# Side-chain substitutions in a minibinder against a Methylopila response regulator

A tryptophan in a loop marks the binding site on the target, a two-component response regulator from Methylopila sp. Yamaguchi. Beside it, helices present aliphatic side chains and cysteines, with several acidic residues nearby.

Target sequence: MRPMSEKNGIGHLRSVDHETEWPVARLVRELCTAGVPVMAPFRVLILEDDAILALDLETIVCCWTDAEVTACRSIAQARKALTGGFDLALLDIDVVDGKSYEFAESLRSSKLPFAFVSGAMQDDCPETLRDVAFIPKPYTQRAIESIVASAAGGRRHP

Starting binder sequence: QTIEERLEQQRQAIRRPIRLRIKAQVSDPEEQERRIEELNRKVTEEFDELEAILLEEQRRRQQ

Computed backbone of the complex, before any changes:
Amino acid sequence: MRPMSEKNGIGHLRSVDHETEWPVARLVRELCTAGVPVMAPFRVLILEDDAILALDLETIVCCWTDAEVTACRSIAQARKALTGGFDLALLDIDVVDGKSYEFAESLRSSKLPFAFVSGAMQDDCPETLRDVAFIPKPYTQRAIESIVASAAGGRRHP
Amino acid sequence: QTIEERLEQQRQAIRRPIRLRIKAQVSDPEEQERRIEELNRKVTEEFDELEAILLEEQRRRQQ
Repeated sequence: MRPMSEKNGIGHLRSVDHETEWPVARLVRELCTAGVPVMAPFRVLILEDDAILALDLETIVCCWTDAEVTACRSIAQARKALTGGFDLALLDIDVVDGKSYEFAESLRSSKLPFAFVSGAMQDDCPETLRDVAFIPKPYTQRAIESIVASAAGGRRHP
Repeated sequence: QTIEERLEQQRQAIRRPIRLRIKAQVSDPEEQERRIEELNRKVTEEFDELEAILLEEQRRRQQ
């Protein structure tokens, strides 16, 4: 019997576990703001538990679109972040605290637009979610930019 | 591909778009240059810290 297995410290990133703000969003806010806040920014919630993929998605959204981003590593974090208000969510299906299907259904009920960005199979989604926009992994920068631009009203650079 | 290699790719991927945004949002050339230098410093510091965190997480998972 190994009661000490609960002491392995697995999953505790000192800074990252307690914050939803990754370095890229902070750098953009600190270095790119001219001291005048953007009124009513387009806000994107990202749910992805691989820290480096979350960083990549954050980079695409906050650097290559005009959106602000909040990245979460768990469904629990994402639920807490929703109180801040969002215009789009990008959801991985399989994350550290389970499948995001119930969370996605709650977003549909509240009419928050969302898309899946996942290595899971679209055909494995519950029937109620099979019509949701689905970006398979490995994704491209252009696919992520396009889904953000479409949700923001279709503004695109040629 | 290692954590270090993946993070180095991200470190390189963020410099150009943030520099371009600084130039688009900040009108004073001297302030632009100050922020670009700060960008380079922070990219080094923040990603080194993130790398250390992720490597420690990996090490703990193996124990």

The binder is a 63-residue miniprotein with two helices. All structures are predicted, and each verdict on binding is computed from the modelled interface rather than measured. Substitutions are always made in the binder, and each trial is compared with the current lead, initially the starting design.

## Trial 1

Arg6 to His alters a first-helix residue that forms a salt bridge with target Asp50 and touches target Ile52. Leu39 to Trp enlarges a second-helix residue resting on target Leu31. Predicted affinity decreases sharply, and no reliable pose emerges. Histidine may be too short and too weakly charged for the bridge, or tryptophan too bulky.

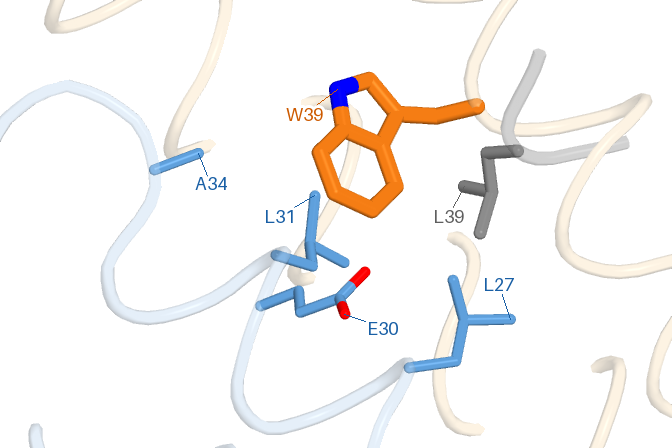
Leu39 to Trp is shown with the old side chain gray, the new one orange, and target Leu27, Glu30, Leu31 and Ala34 blue. Dashes in these pictures mark polar contacts in a single prediction; the text counts only contacts that most of the models share.

## Trial 2

The substitutions are Ile3 to Val, Glu46 to Gln and Glu57 to Leu. Binder Glu46 contacts target Pro23 and pairs with target Arg26, Ile3 grazes target Ile52, and Glu57 has no stable partner. The set is predicted to impair binding severely. The binder cannot be placed with confidence, leaving the cause unclear.

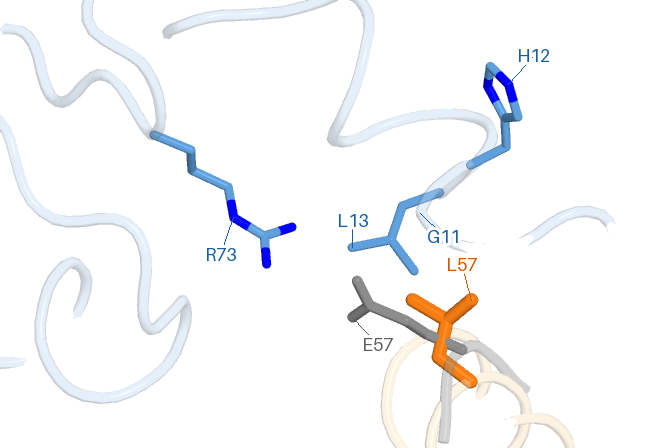
Glu57 to Leu is overlaid on the earlier pose near target His12, Leu13 and Arg73.

## Trial 3

Leu7 to Lys and Leu39 to Met replace leucines lying against target Ile52 and Leu31, respectively, while Gln63 to Asn alters the binder's free end. By the model, this variant is far less likely to bind and has no dependable pose. A charge beside hydrophobic target Ile52 is a plausible liability.

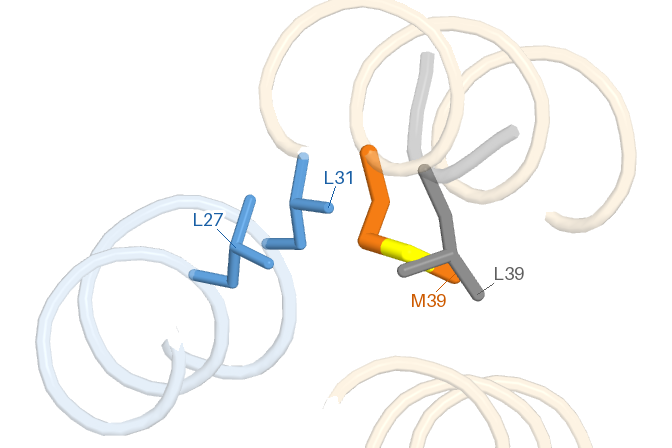
Leu39 to Met is superimposed on the earlier pose beside target Leu27 and Leu31.

## Trial 4

Arg6 to His returns, with Arg16 to Trp and Ile53 to Val. Binder Arg6 bridges to target Asp50, Arg16 brushes target Trp64, and Ile53 meets target Leu13 and Val16. Predicted affinity is much lower, with no trustworthy pose. The histidine shared with trial 1 suggests that the bridge matters, although neither trial isolates it.

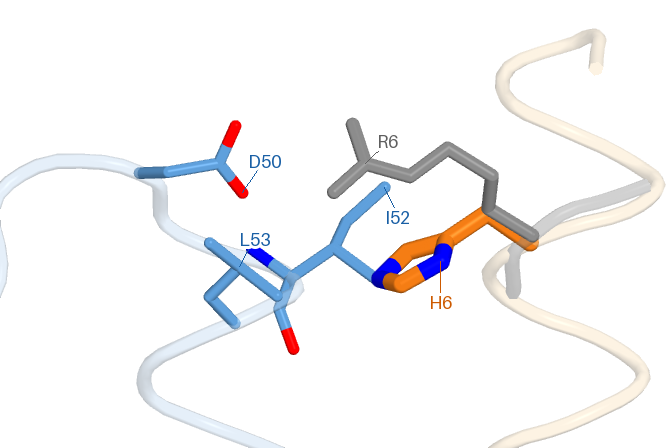
Arg6 to His is laid onto the earlier pose beside target Asp50, Ile52 and Leu53.

## Trial 5

This trial combines Ala13 to Val, Leu54 to Lys and Glu57 to Asn. Binder Leu54 sits against target Ala51 and Ile52, Ala13 scarcely reaches target Thr59, and Glu57 makes no lasting contact. The combination is predicted to diminish binding greatly, and its placement is uncertain. As in trial 3, lysine may suit the nonpolar patch around target Ile52 poorly.

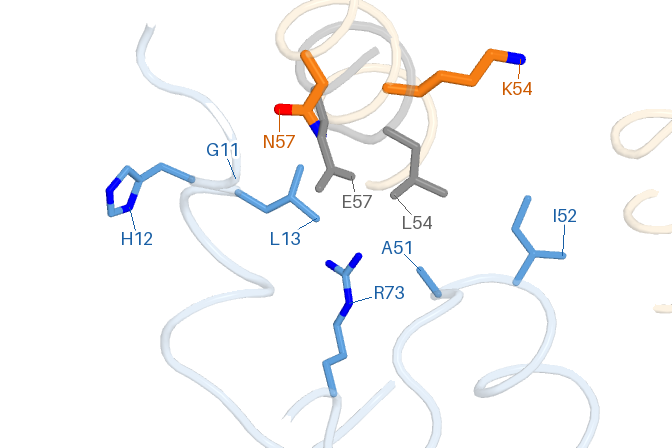
Leu54 to Lys and Glu57 to Asn are overlaid on the earlier pose near target Leu13, Ala51 and Ile52.

## Trial 6

Pro17 to Phe and Ile18 to Met change the first helix, where the proline touches target Cys63 and Trp64 and the isoleucine touches target Val28 and Cys63. Arg60 to His lies outside the interface. Predicted affinity decreases.

In a shifted pose, binder Phe17 meets target Cys32 and Cys63, and Met18 meets target Leu27, Val28 and Leu31. Binder Ile22 loses its packing against target Leu31, and Arg35 its hydrogen bond to that residue's backbone. The new side chains may gain contacts at their neighbours' expense.

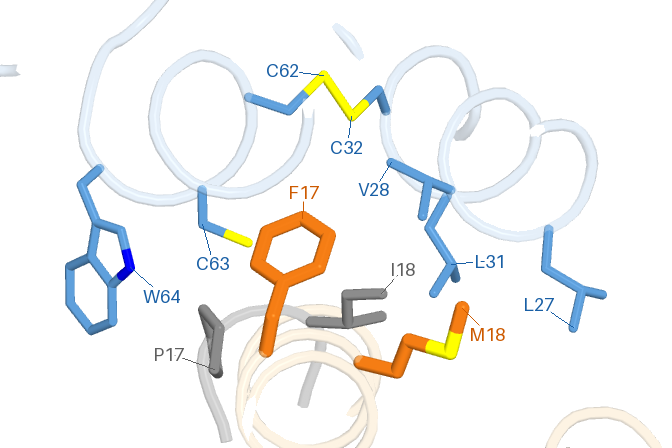
Pro17 to Phe and Ile18 to Met appear with target Val28, Leu31, Cys32 and Cys63.

## Trial 7

Gln10 to Tyr accompanies Gln25 to Leu and Arg35 to Leu. Binder Gln10 lies against target Leu55 and hydrogen-bonds to target Asp56, Gln25 skims target Cys32 and Ala34, and Arg35 hydrogen-bonds to the backbone of target Leu31 and Thr33. The model finds the variant much less likely to bind and gives no reliable pose. Leucine's side chain cannot replace arginine's hydrogen bonds, which may contribute.

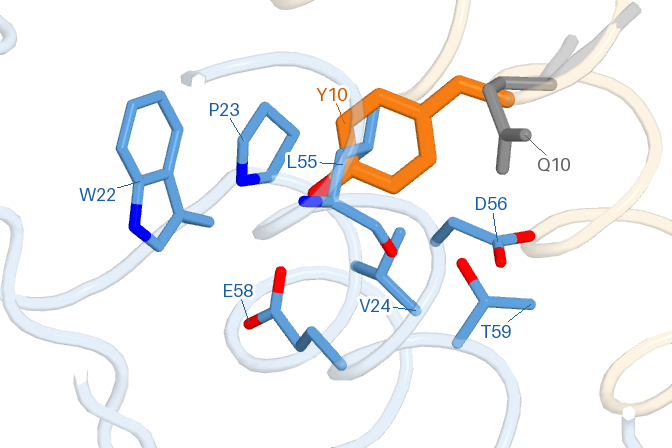
Gln10 to Tyr is superimposed on the earlier pose near target Leu55, Asp56 and Thr59.

## Trial 8

Lys42 to Arg and Glu46 to Asp conserve charge on the second helix. The lysine touches target Leu27 and pairs with target Glu30, while the glutamate touches target Pro23 and pairs with target Arg26. The pair is predicted to improve binding, and this variant replaces the starting design as the current lead.

Binder Arg42 keeps the lysine's partners, whereas the shorter Asp46 stays on target Pro23 without the salt bridge. The pose shifts, bringing binder Pro17 onto target Thr59 and Ile18 onto target Leu31 while some other packing is lost. The gain may reflect this reseating.

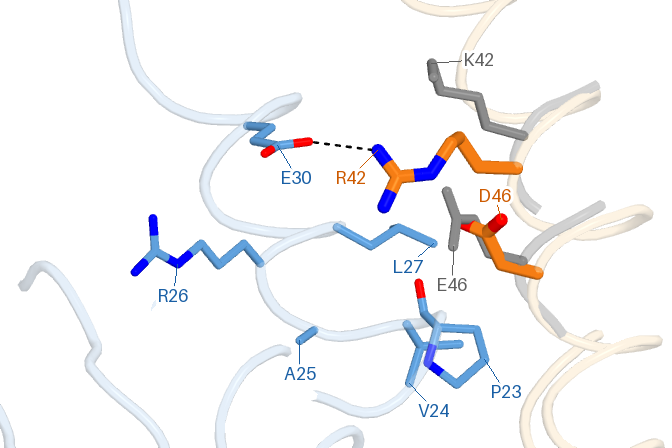
Lys42 to Arg and Glu46 to Asp appear with target Pro23, Arg26, Leu27 and Glu30.

## Trial 9

Ile3 to Ser and Leu7 to Tyr alter residues that respectively graze and rest on target Ile52. Arg35 to Ile replaces a hydrogen-bond donor to the backbone of target Leu31 and Thr33. Predicted affinity is far lower, and the pose is unresolved. Crowding by tyrosine or loss of those hydrogen bonds could be responsible.

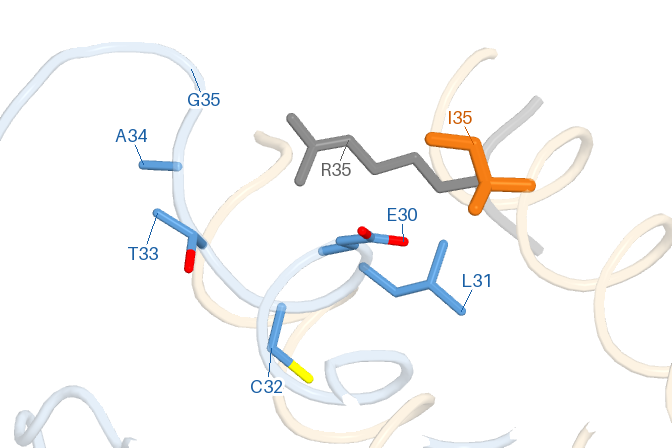
Arg35 to Ile is laid onto the earlier pose near target Leu31, Thr33 and Ala34.

## Trial 10

The substitutions are Pro17 to Leu, Arg21 to Lys and Leu50 to Met. Binder Pro17 contacts target Thr59, Cys63 and Trp64. Binder Arg21 touches target Cys32 and Cys63, hydrogen-bonds to the target Cys62 backbone and pairs with target Asp66. Binder Leu50 meets target Trp22, Pro23, Val24 and Ala51. Predicted affinity increases, and all three substitutions enter the current lead.

The binder shifts, setting Leu17 against target Val28, Cys62 and Cys63, and Met50 against target Trp22, Ala51 and Ile52. Binder Lys21 preserves the arginine's polar links and reaches target Leu31 and His157. Leucine plausibly regularizes the helix, since proline lacks a backbone hydrogen-bond donor, but its share of the gain is unknown.

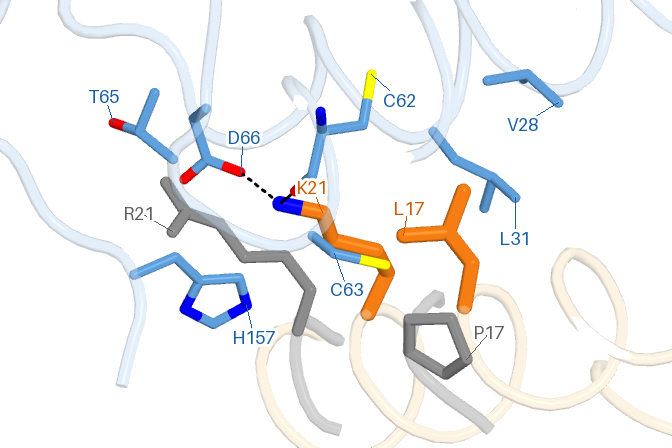
Pro17 to Leu and Arg21 to Lys appear with target Val28, Leu31, Cys62, Cys63 and Asp66.

## Trial 11

Leu7 to Ile reshapes a contact with target Ile52, and Glu49 to Gln neutralizes a residue just within reach of target Pro23. Predicted affinity is essentially unchanged, so the current lead stands. Binder Ile7 still meets target Ile52, and Gln49 picks up target Ile10. Either aliphatic side chain seems acceptable at binder position 7.

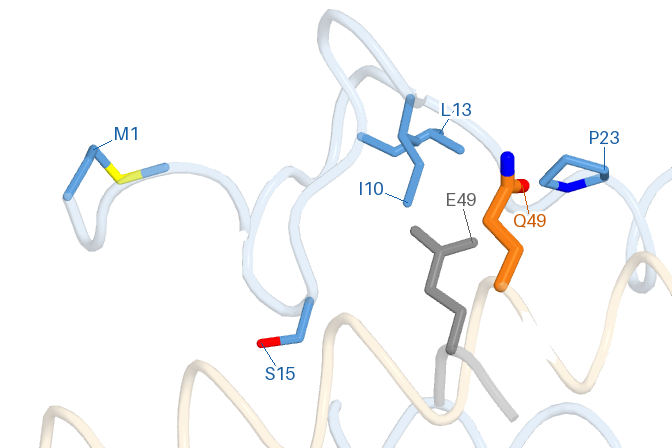
Glu49 to Gln is drawn with target Ile10, Ser15 and Pro23.

## Trial 12

Arg6 to Tyr replaces the partner of target Asp50 and Ile52, while Ile22 to Leu alters a marginal contact with target Leu31. Together they are predicted to impair binding strongly. Binder Leu22 remains marginal, and Tyr6 touches target Ile52 without the salt bridge. The pose shifts, and binder Gln10 loses its hydrogen bond to target Asp56. Packing alone apparently cannot replace arginine's charge.

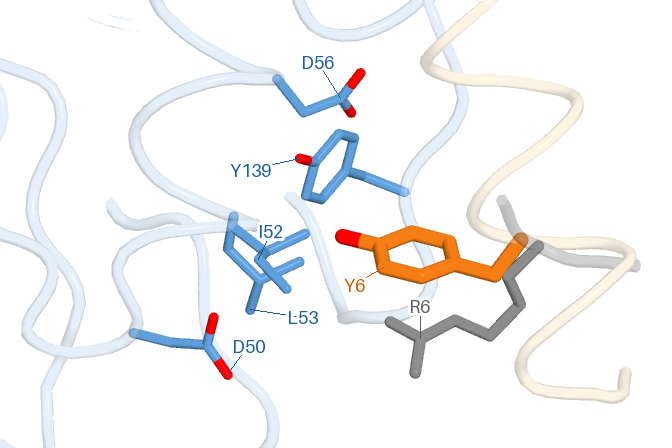
Arg6 to Tyr is shown beside target Asp50, Ile52 and Asp56.

## Trial 13

Gln10 to Arg joins Leu17 to Trp and Arg42 to His. Binder Gln10 hydrogen-bonds to target Asp56, Leu17 nestles among target Val28, Cys62 and Cys63, and Arg42 leans on target Leu27. Predicted affinity decreases steeply.

Binder Arg10 gains a salt bridge to target Asp56, but His42 hardly reaches target Leu27. Binder Trp17 covers target Leu31, Cys32 and Cys63, while Lys21 loses target Leu31 and its hydrogen bond to target Cys62. As in trial 6, an aromatic ring here may displace neighbouring contacts.

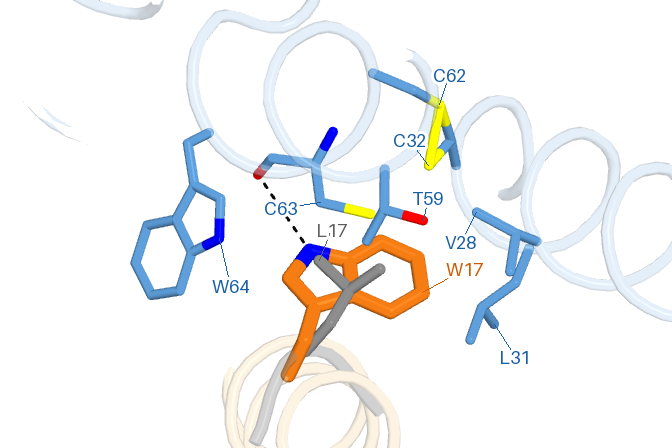
Leu17 to Trp appears among target Val28, Leu31, Cys32, Cys62 and Cys63.

## Trial 14

Ile3 to Leu and Glu49 to Asp modify residues that only brush target Ile52 and Pro23, respectively. The variant is about equally likely to bind, by the model, and is not carried forward. Binder Leu3 stays peripheral and Asp49 has no regular partner, which may explain the tolerance, although some contacts elsewhere lapse.

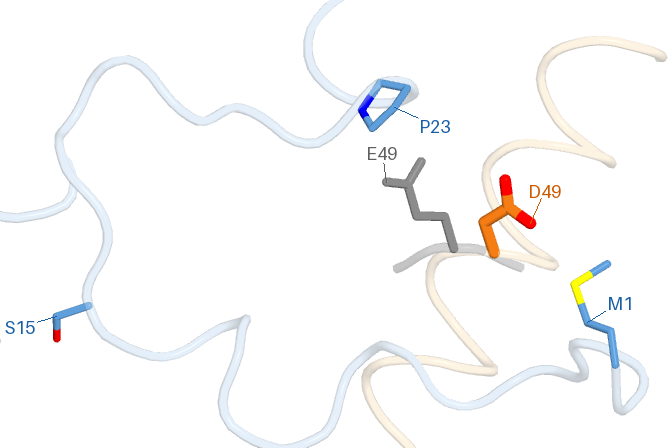
Glu49 to Asp is drawn with target Met1, Ser15 and Pro23.

## Trial 15

Gln10 to Glu charges the hydrogen-bond partner of target Asp56. Val43 to Leu changes a contact with target Leu27, and Phe47 to Leu removes a ring lying on target Val24 and Leu55. The set is predicted to boost binding and joins the current lead.

Binder Glu10 lies against target Leu55 and Asp56, Leu43 grazes target Val24 and Leu27, and Leu47 retains target Val24. Binder Leu17 gains target Leu31. The contacts do not readily explain the result, since Glu10 places a negative charge near another; repacking may offset the repulsion.

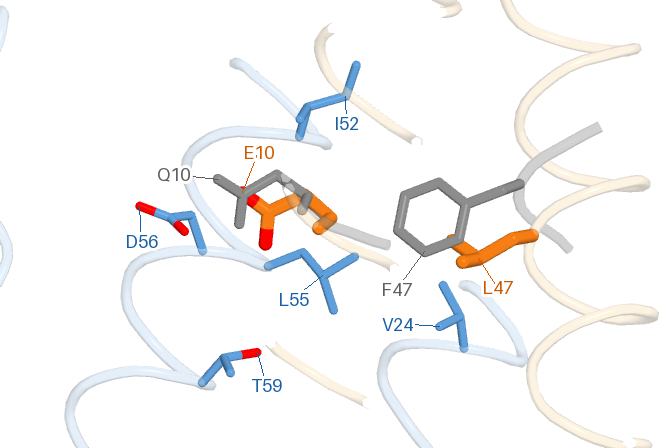
Gln10 to Glu and Phe47 to Leu appear with target Val24, Leu55 and Asp56.

## Trial 16

Glu10 to Asp shortens the residue on target Leu55 and Asp56. Leu17 to Ile reshapes the one on target Leu31, Thr59, Cys62 and Cys63. Predicted affinity is much lower, and no credible pose is found. Aspartate may lack the necessary reach, or isoleucine's branch near the backbone may fit poorly.

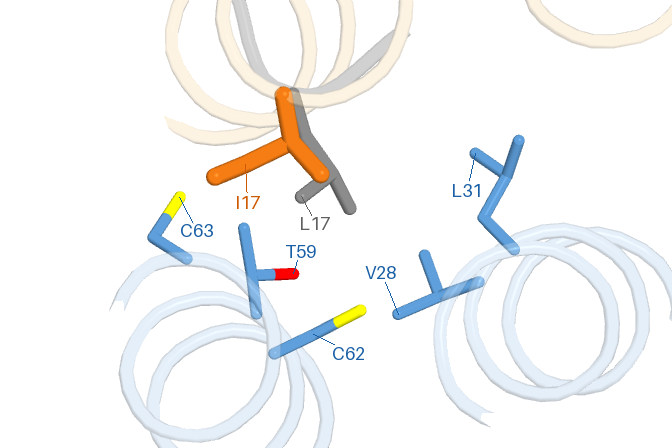
Leu17 to Ile is overlaid on the earlier pose among target Leu31, Thr59, Cys62 and Cys63.

## Trial 17

Arg6 to Ile replaces the residue pairing with target Asp50, and Glu10 to Lys reverses the charge beside target Asp56. The two are predicted to diminish binding greatly. Both new residues touch target Ile52, and Lys10 forms a salt bridge with target Asp56. That bridge seemingly fails to compensate for losing the one to target Asp50.

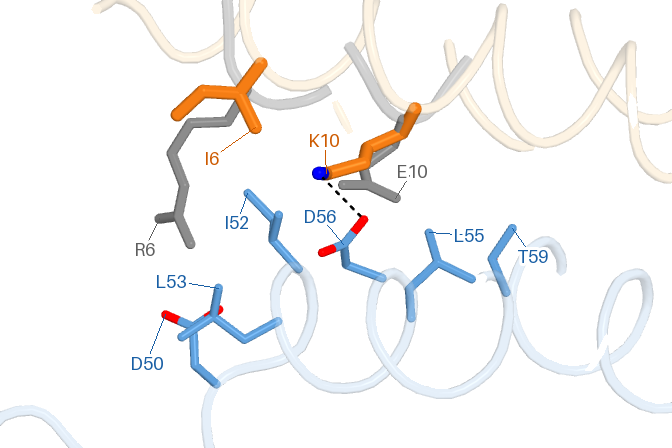
Arg6 to Ile and Glu10 to Lys appear with target Asp50, Ile52 and Asp56.

## The final design and what the target favors

The best design comes from trial 15 and retains the substitutions of trials 8 and 10. Its predicted affinity is far higher than that of the starting design, and its interface is modelled with confidence.

Final binder sequence: QTIEERLEQERQAIRRLIRLKIKAQVSDPEEQERRIEELNRRLTEDLDEMEAILLEEQRRRQQ

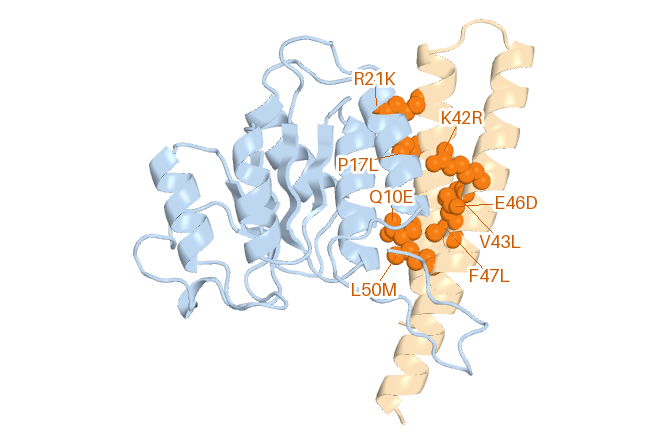
The final complex shows the target in pale blue and the binder in pale orange, with side chains that differ from the start as orange spheres.

Because substitutions always come in groups, individual preferences are inferences. On the binder's first helix, the predictions favor Arg6 pairing with target Asp50, leucine or isoleucine at position 7 against target Ile52, and glutamate or glutamine at position 10. Binder Ile14, never varied, covers target Val28 and Leu55. Binder Leu17 fits among target Leu31, Thr59, Cys62 and Cys63, while a basic residue at position 21 engages target Asp66 and the target Cys62 backbone.

On the second helix, the favored arrangement sets Arg42 against target Leu27 and Glu30, Asp46 on target Pro23 and Val24, and Leu47 on target Val24. The binder's hydrophobic Met50, Ile53 and Leu54 gather around target Trp22.

The predictions disfavor binders that lose Arg6 or Arg35, put lysine at position 7 or 54, or carry an aromatic residue or isoleucine at position 17. They also disfavor the variants with tyrosine, aspartate or a basic residue at position 10, even where a new salt bridge forms. Overall, they favor well-fitted aliphatic side chains on the target's nonpolar surface, flanked by basic residues that reach target Glu30, Asp50 and Asp66.